The binder covers a mostly helical surface of large ribosomal subunit protein uL29 from Criblamydiaceae, where leucines and methionines lie among acidic and basic side chains. Nothing here is measured: every structure and outcome comes from a model that predicts structures.

Target sequence: MLKASELKDKASEELEAMLIDLRKDLFASVNEAKQTKRIDKPHLVKQKRKDIARILTVMREKKRQATKQ

Starting nanobody: EVQLLESGGGLVQPGGSLRLSCAASGRPISSYGIGWFRQAPGKGREFVATIRADDGRTYYGDSVKGRFTISRDNSKNTAYLQMNSLRAEDTAVYYCAAAKGGDWFSWYEEAFDYWGQGTQVTVSS

Modelled complex:
């Protein structure tokens, strides 16, 4: 699980890369589940969704801080 | 199934460098996302670094970023962890791990299906 404090220190480019990769992996997991009729590691799928939401929140906060300057 | 064998651990002074190797056999290392994890005595396993199978993008734990570099050489079927500017808190057993299937990206240790036996790194003066 990613902590918000760790994410705040990351560059926006790294956060964007993380988001792309998490979405890619989540999409692959959903497609595999449709083909096999089973979700492998369902806790990990839920965790990835939570981390995506955290990354989006941090990115919005960074944009807000940048426009105040 | 892939078998992983770590090597390169040892005793090193603070500020020193080591390179860990993770030799894969049975399957091509290029088919897997590769991660390095470490476990200090009495602590849980901590994410160190990962390299994705698909595009080679790398990620690092905050405590090692800027000091450690993960890489791999598909022709030698081996992944590496270059450790520079070593500190006492880097003392741990270091594990190489591989993630199969469509789950290439993770510092989530539960995503990794195959693990090496570990190699001890001790940073002490």
């Amino acid at each position: 699980m990613l902590k918000a404090s760790e994410l705040k220190d990351k560059a926006s480019e790294e956060l964007e890369a993380m988001l792309i990769d998490l979405r890619k992996d989540l999409f692959a997991s959903v497609n595999e589940a449709k083909q096999t009729k089973r979700i492998d590691k369902p806790h990990l799928v839920k965790q990835k969704r939570k981390d995506i939401a955290r990354i989006l929140t941090v990115m919005r906060e960074k944009k807000r801080q940048a426009t105040k300057q | 199934e892939v078998q992983l064998l770590e090597s390169g651990g040892g005793l090193v002074q603070p500020g020193g460098s080591l390179r860990l190797s993770c030799a894969a056999s049975g399957r091509p290392i290029s088919s897997y996302g590769i991660g390095w994890f470490r476990q200090a005595p009495g602590k849980g396993r901590e994410f160190v670094a990962t390299i994705r199978a698909d595009d080679g993008r790398t990620y690092y734990g905050d405590s090692v970023k800027g000091r450690f570099t993960i890489s791999r050489d598909n022709s030698k079927n081996t992944a590496y962890l270059q450790m520079n500017s070593l500190r006492a808190e880097d003392t741990a057993v270091y594990y190489c791990a591989a993630a199969k299937g469509g789950d290439w990206f993770s510092w989530y240790e539960e995503a990794f299906d195959y693990w090496g036996q570990g190699t001890q790194v001790t940073v002490s003066s």

Numbering runs sequentially along each chain, without an antibody scheme. Edited residues are always the binder's, and the residues they touch are the target's. Each round is compared with the baseline, the best design so far.

In round 1, what comes of changing Trp104 to Lys and Glu110 to Ser? Both lie in the CDR3 loop, where Trp104 grazes Asp25 and Glu110 rests against Leu44.

Prediction: The variant ranks worse. Lys104 also just grazes Asp25, while Ser110 only skims Lys41 and Leu44. Serine may be too short to keep the packing.

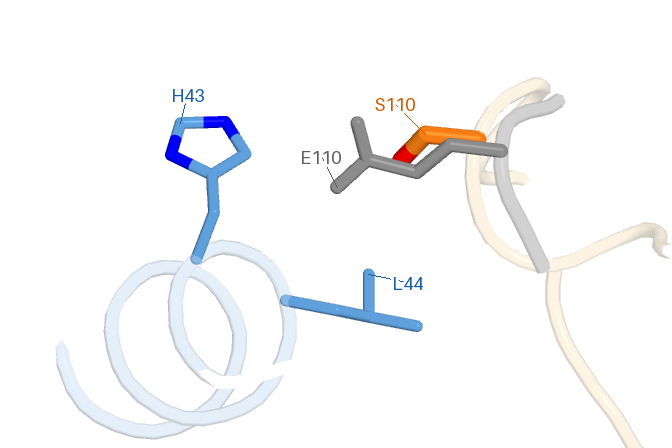
Glu110 to Ser near the target's His43 and Leu44, with the old side chain gray, the new one orange and target residues blue. Here and below, any dashes link polar atoms that lie close in one sampled model; the text counts only contacts that most of the models share.

Round 2 tries Asp55 to Asn, Trp104 to Lys and Ala111 to Gly: how does it fare? Asp55, in CDR2, pairs with Lys24 but sits near like-charged Asp21. Trp104 grazes Asp25, and Ala111's backbone hydrogen-bonds to Lys41.

Prediction: It outperforms in silico and becomes the baseline. Asn55 gives up the salt bridge, Lys104 packs against Asp25 with a backbone hydrogen bond, and Gly111 still holds Lys41. Less repulsion near Asp21 may help. Lys104 also appears in the losing first round, so it cannot take sole credit.

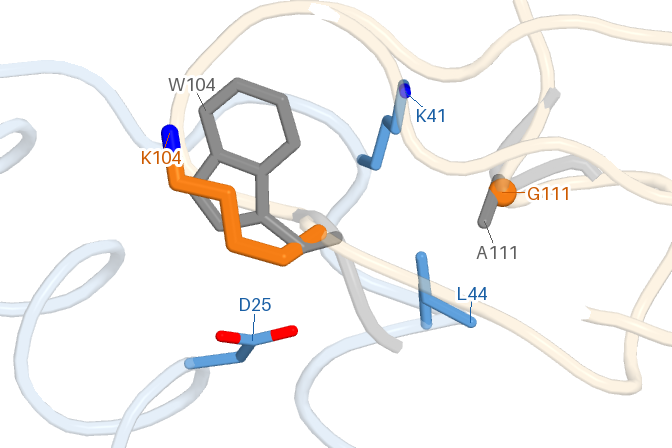
Ala111 to Gly and Trp104 to Lys, with the target's Asp25, Lys41 and Leu44.

What about Gly102 to Leu, Asp103 to Met and Ser106 to Trp in round 3? In CDR3, Gly102 brushes Asp25, Ser106 brushes Leu44, and Asp103, though near Asp25, pairs with Lys41 and Lys48.

Prediction: The trio underperforms in silico. Trp106 lies against Lys48, but Leu102 finds no lasting contact and Met103 forms no salt bridges, a plausible cost.

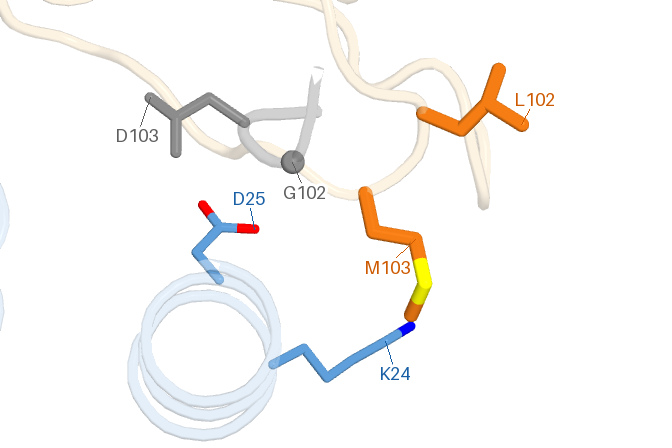
Asp103 to Met and Gly102 to Leu near the target's Lys24 and Asp25, with the old binder laid onto the new pose.

How does round 4 go, with Asp54 to Gly, Tyr108 to Arg and Gly111 to Asp? Asp54 in CDR2 pairs with Lys24, and Gly111 holds Lys41. Tyr108 in CDR3 packs against Met1, Leu44, Gln47 and Asp51, hydrogen-bonding to Asp51 and the backbone of Met1 and Leu2.

Prediction: These edits are predicted to destabilize the complex greatly, and the model cannot place the binder reliably. Losing both a salt bridge and a well-connected ring may be responsible.

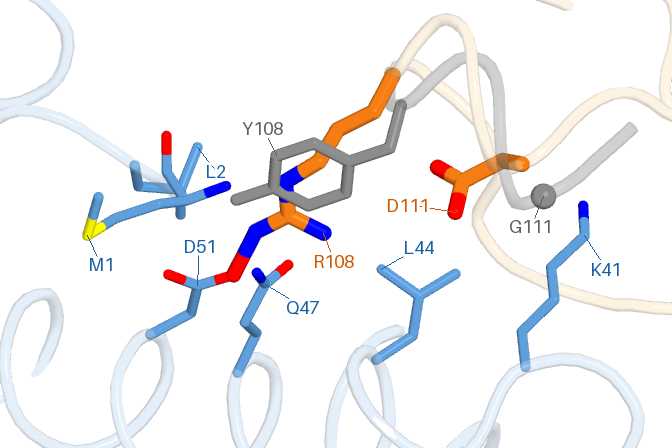
Tyr108 to Arg and Gly111 to Asp, with the target's Met1, Lys41, Leu44 and Asp51.

Round 5 changes Phe105 to Lys and Tyr108 to Lys: what follows? Phe105, in CDR3, lies against Asp21, Leu22 and Asp25, while Tyr108 spans Met1, Leu44 and Asp51.

Prediction: The design ranks far worse. Lys105 merely skims Asp25 and Lys48, and Lys108 keeps only packing against Met1 and Gln47. Flexible, charged chains probably replace the rings poorly, despite the acids nearby.

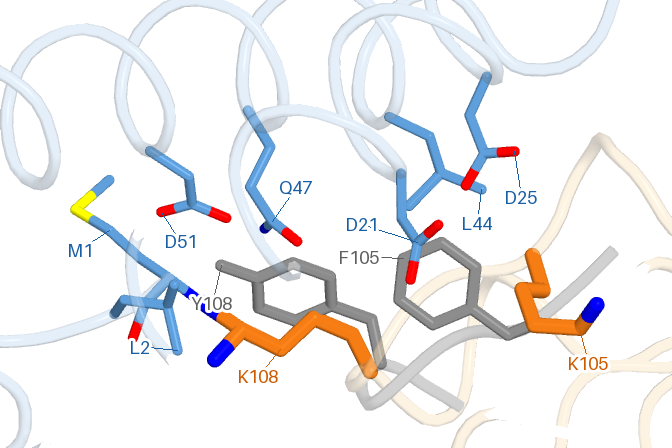
Tyr108 to Lys and Phe105 to Lys, with the target's Met1, Asp21, Asp25 and Asp51.

What do Tyr59 to Trp and Gly102 to Glu do in round 6? Tyr59, in CDR2, packs against Met18 and hydrogen-bonds to Asp21 and the backbone of Ala17 and Met18. Gly102 brushes Asp25.

Prediction: They are predicted to destabilize the complex. Trp59 packs more widely and still bonds to Asp21, but loses the backbone bonds. Glu102 approaches Glu32 and Asp40, which probably repel it.

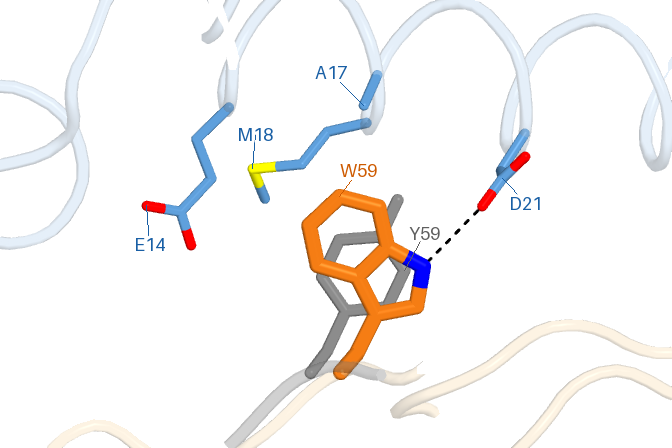
Tyr59 to Trp, with the target's Glu14, Ala17, Met18 and Asp21.

In round 7, how do Tyr108 to Trp and Phe112 to Glu compare? Tyr108 bonds to Asp51 and the start of the target chain; Phe112, in CDR3, hardly reaches Lys41.

Prediction: The pair underperforms badly in silico, with no trustworthy pose. Tryptophan is bulkier and lacks tyrosine's hydroxyl, though the new charge at 112 could equally be the cause.

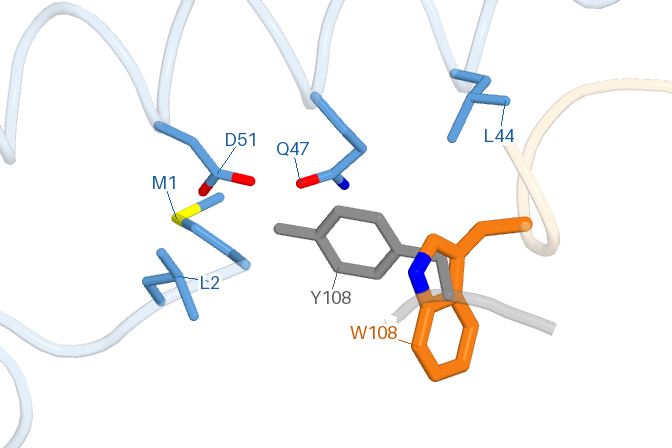
Tyr108 to Trp near the target's Met1, Leu44 and Asp51, with the variant laid onto the earlier pose.

Where does round 8 land, with Tyr59 to Gly, Phe105 to Tyr and Gly111 to Glu? Tyr59 bonds to Ala17, Met18 and Asp21, Phe105 covers Asp21, Leu22 and Asp25, and Gly111 holds Lys41.

Prediction: It ranks far worse. Tyr105 retains the packing and Glu111 trades Lys41 for a salt bridge with Lys48, but Gly59 has no steady contact. The missing ring at 59 is a likely contributor.

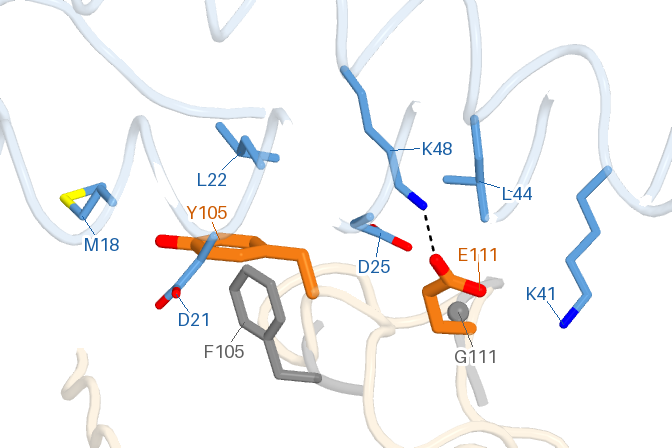
Phe105 to Tyr and Gly111 to Glu, with the target's Leu22, Asp25, Lys41 and Lys48.

Round 9 brings Gly102 to Ile and Phe112 to Tyr: what is the effect? The old residues only brush Asp25 and Lys41, respectively.

Prediction: The pair is predicted to stabilize the complex and joins the baseline. Ile102 packs against Ala28, Ser29 and Glu32, while Tyr112 stays marginal. Covering more helix is the likelier benefit. Leucine makes no such contact in round 3, so shape or neighboring edits may matter.

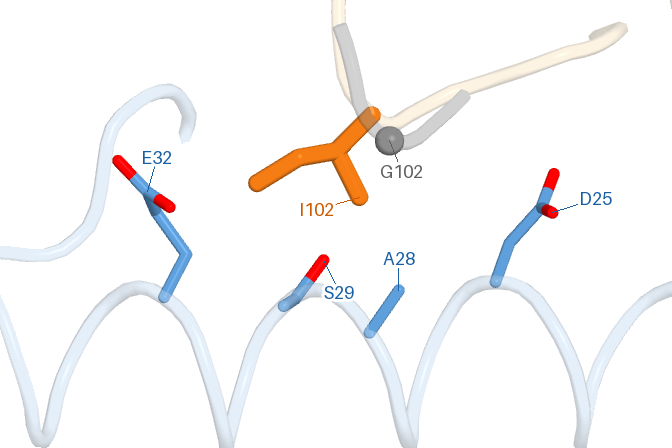
Gly102 to Ile, with the target's Asp25, Ala28, Ser29 and Glu32.

What happens in round 10, with Arg52 to Asn and Ile102 to Thr? Arg52, in CDR2, pairs with Asp21 and Asp25 but sits near like-charged Lys24. Ile102 covers Ala28, Ser29 and Glu32.

Prediction: The design ranks better, and both edits carry forward. Thr102 keeps the packing and hydrogen-bonds to Ser29, while Asn52 and Asn55 now both bond to Asp21. These neutral bonds, with less repulsion from Lys24, may outweigh the lost salt bridges.

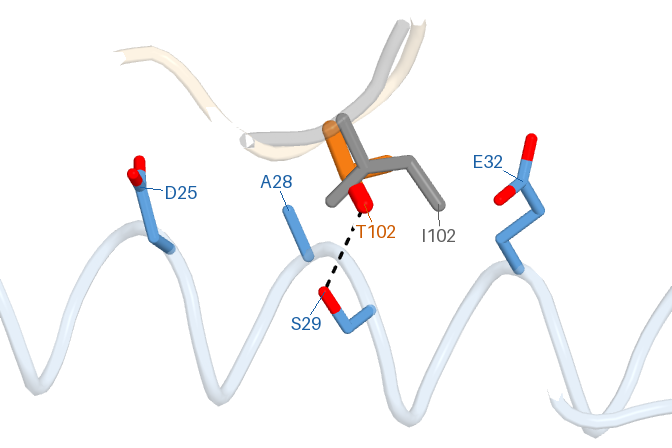
Ile102 to Thr, with the target's Asp25, Ala28, Ser29 and Glu32.

How do Arg57 to Pro and Asp103 to Ile fare in round 11? Arg57, in CDR2, rests on Ala17 and pairs with Asp21; Asp103 pairs with Lys41 and Lys48.

Prediction: They underperform heavily in silico. Pro57 packs against Asp21 and Ile103 against Leu44, but their salt bridges vanish, as do the bonds from Asn52, Asp54 and Asn55. Proline may distort CDR2.

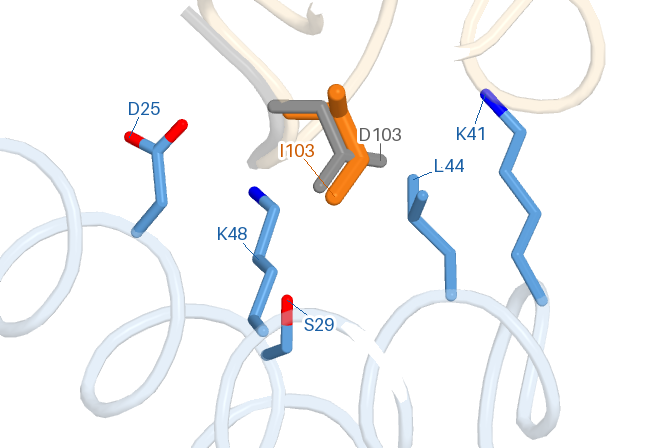
Asp103 to Ile, with the target's Asp25, Lys41, Leu44 and Lys48.

What does round 12 yield from Arg57 to Phe, Lys104 to Asn and Tyr108 to Met? Arg57 pairs with Asp21, Lys104 holds Asp25, and Tyr108 spans Met1, Leu44 and Asp51.

Prediction: The variant ranks far worse, and its placement is uncertain. With established contacts changed in both loops, no single edit can be blamed.

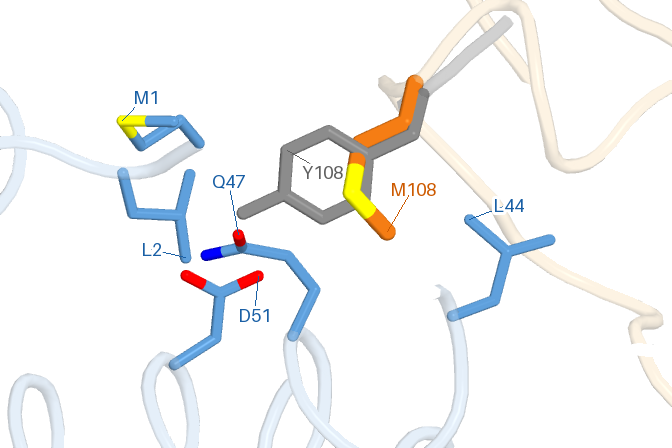
Tyr108 to Met, with the target's Met1, Leu44, Gln47 and Asp51.

Round 13 swaps Asn55 to His and Phe105 to His: how does it rank? Asn55 bonds to Asp21, and Phe105 covers Asp21, Leu22 and Asp25.

Prediction: It ranks far worse. His55 keeps its bond, but His105 packs against Asp21 alone, and the bonds from Asn52, Asp54 and Lys104 disappear. A smaller, more polar ring probably suits Leu22 poorly.

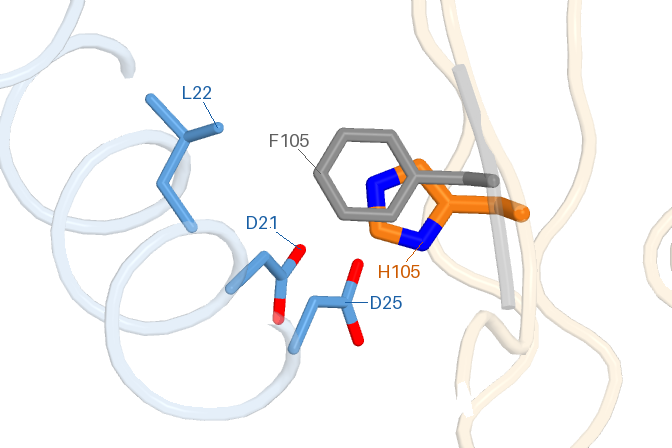
Phe105 to His, with the target's Asp21, Leu22 and Asp25.

In round 14, what results from Tyr108 to Pro and Glu110 to Asp? Tyr108 bonds to Met1, Leu2 and Asp51, while Glu110 now packs against and hydrogen-bonds to His43.

Prediction: The edits are predicted to destabilize the complex severely, leaving no dependable pose. Proline cannot supply tyrosine's reach or hydroxyl, and aspartate may fall short of His43.

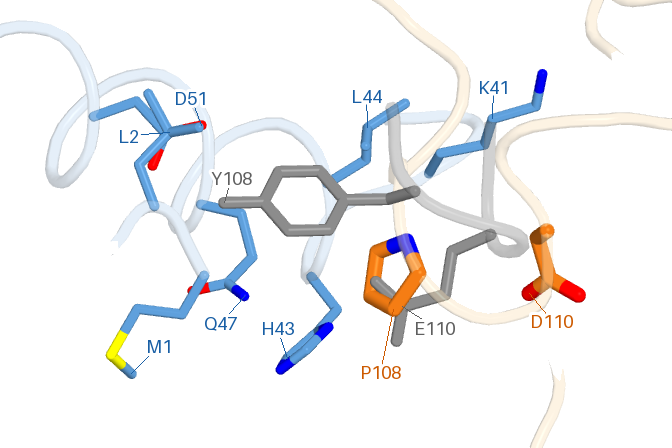
Tyr108 to Pro and Glu110 to Asp near the target's Met1, His43 and Asp51, with the variant laid onto the earlier pose.

What of Thr102 to Gly and Trp107 to Thr in round 15? Thr102 packs along the helix and bonds to Ser29. Trp107, in CDR3, covers Leu2, Met18 and Leu22 and bonds to Asp51.

Prediction: The design underperforms by a wide margin in silico. Gly102 only skims the helix, and Thr107 hardly reaches Leu2. Uncovering that hydrophobic patch is probably costly.

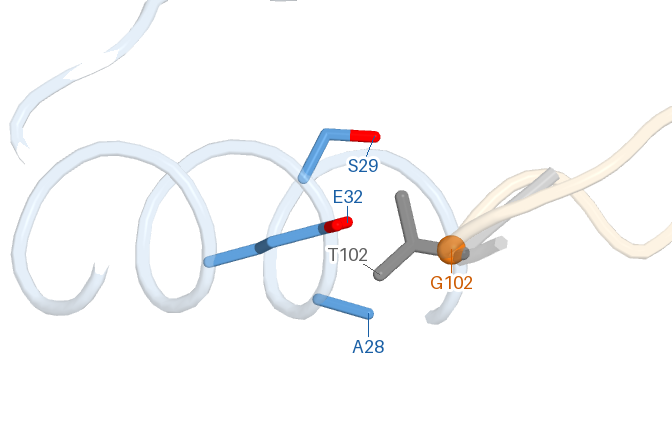
Thr102 to Gly, with the target's Ala28, Ser29 and Glu32.

How does round 16 turn out, with Tyr59 to Leu and Lys104 to Glu? Tyr59 bonds to Ala17, Met18 and Asp21, and Lys104 holds Asp25.

Prediction: The pair ranks far worse. Leu59 still packs against Met18 but makes no hydrogen bonds, Glu104 only grazes Lys24 and Asp25, and Phe105 slips off Leu22 and Asp25. The lost hydroxyl and an acid beside Asp25 may both contribute.

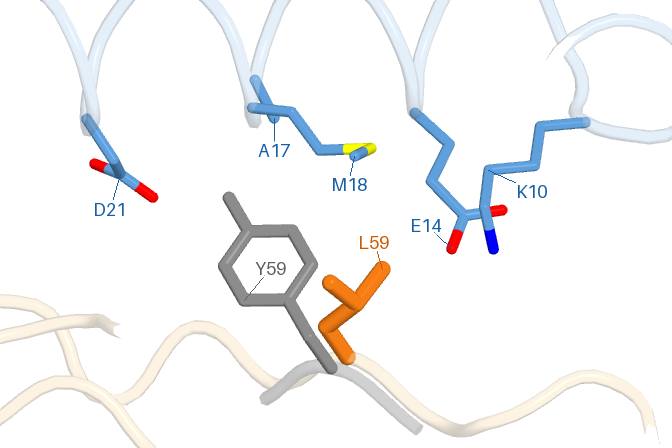
Tyr59 to Leu, with the target's Ala17, Met18 and Asp21.

The best design comes from round 10. It ranks far better than the start, with a confidently predicted interface, and carries Asn52, Asn55, Thr102, Lys104, Gly111 and Tyr112.

Final nanobody: EVQLLESGGGLVQPGGSLRLSCAASGRPISSYGIGWFRQAPGKGREFVATINADNGRTYYGDSVKGRFTISRDNSKNTAYLQMNSLRAEDTAVYYCAAAKGTDKFSWYEEGYDYWGQGTQVTVSS

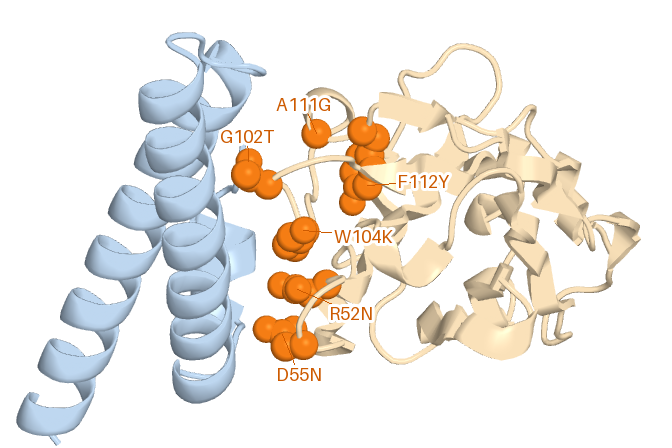
The whole final complex, with the target pale blue, the binder pale orange and side chains that differ from the start as orange spheres.

For this target, the predictions favor an aromatic core, although edits always come in groups and individual roles are inferred. The binder's Phe105 and Trp107 cover the hydrophobic patch around the target's Leu22, while its Tyr59 and Tyr108 combine packing with hydrogen bonds to the target's backbone, Asp21 and Asp51.

Around that core, they favor hydrogen-bond donors toward the target's Asp21 (binder Asn52, Asn55 and Arg57), acids toward its Lys24, Lys41 and Lys48 (binder Asp54 and Asp103), and a small, branched, polar side chain beside its Ser29 (binder Thr102). They disfavor replacing the core rings, exchanging Asp103 for a hydrophobic residue, and placing new acids near the target's Asp25 or Glu32.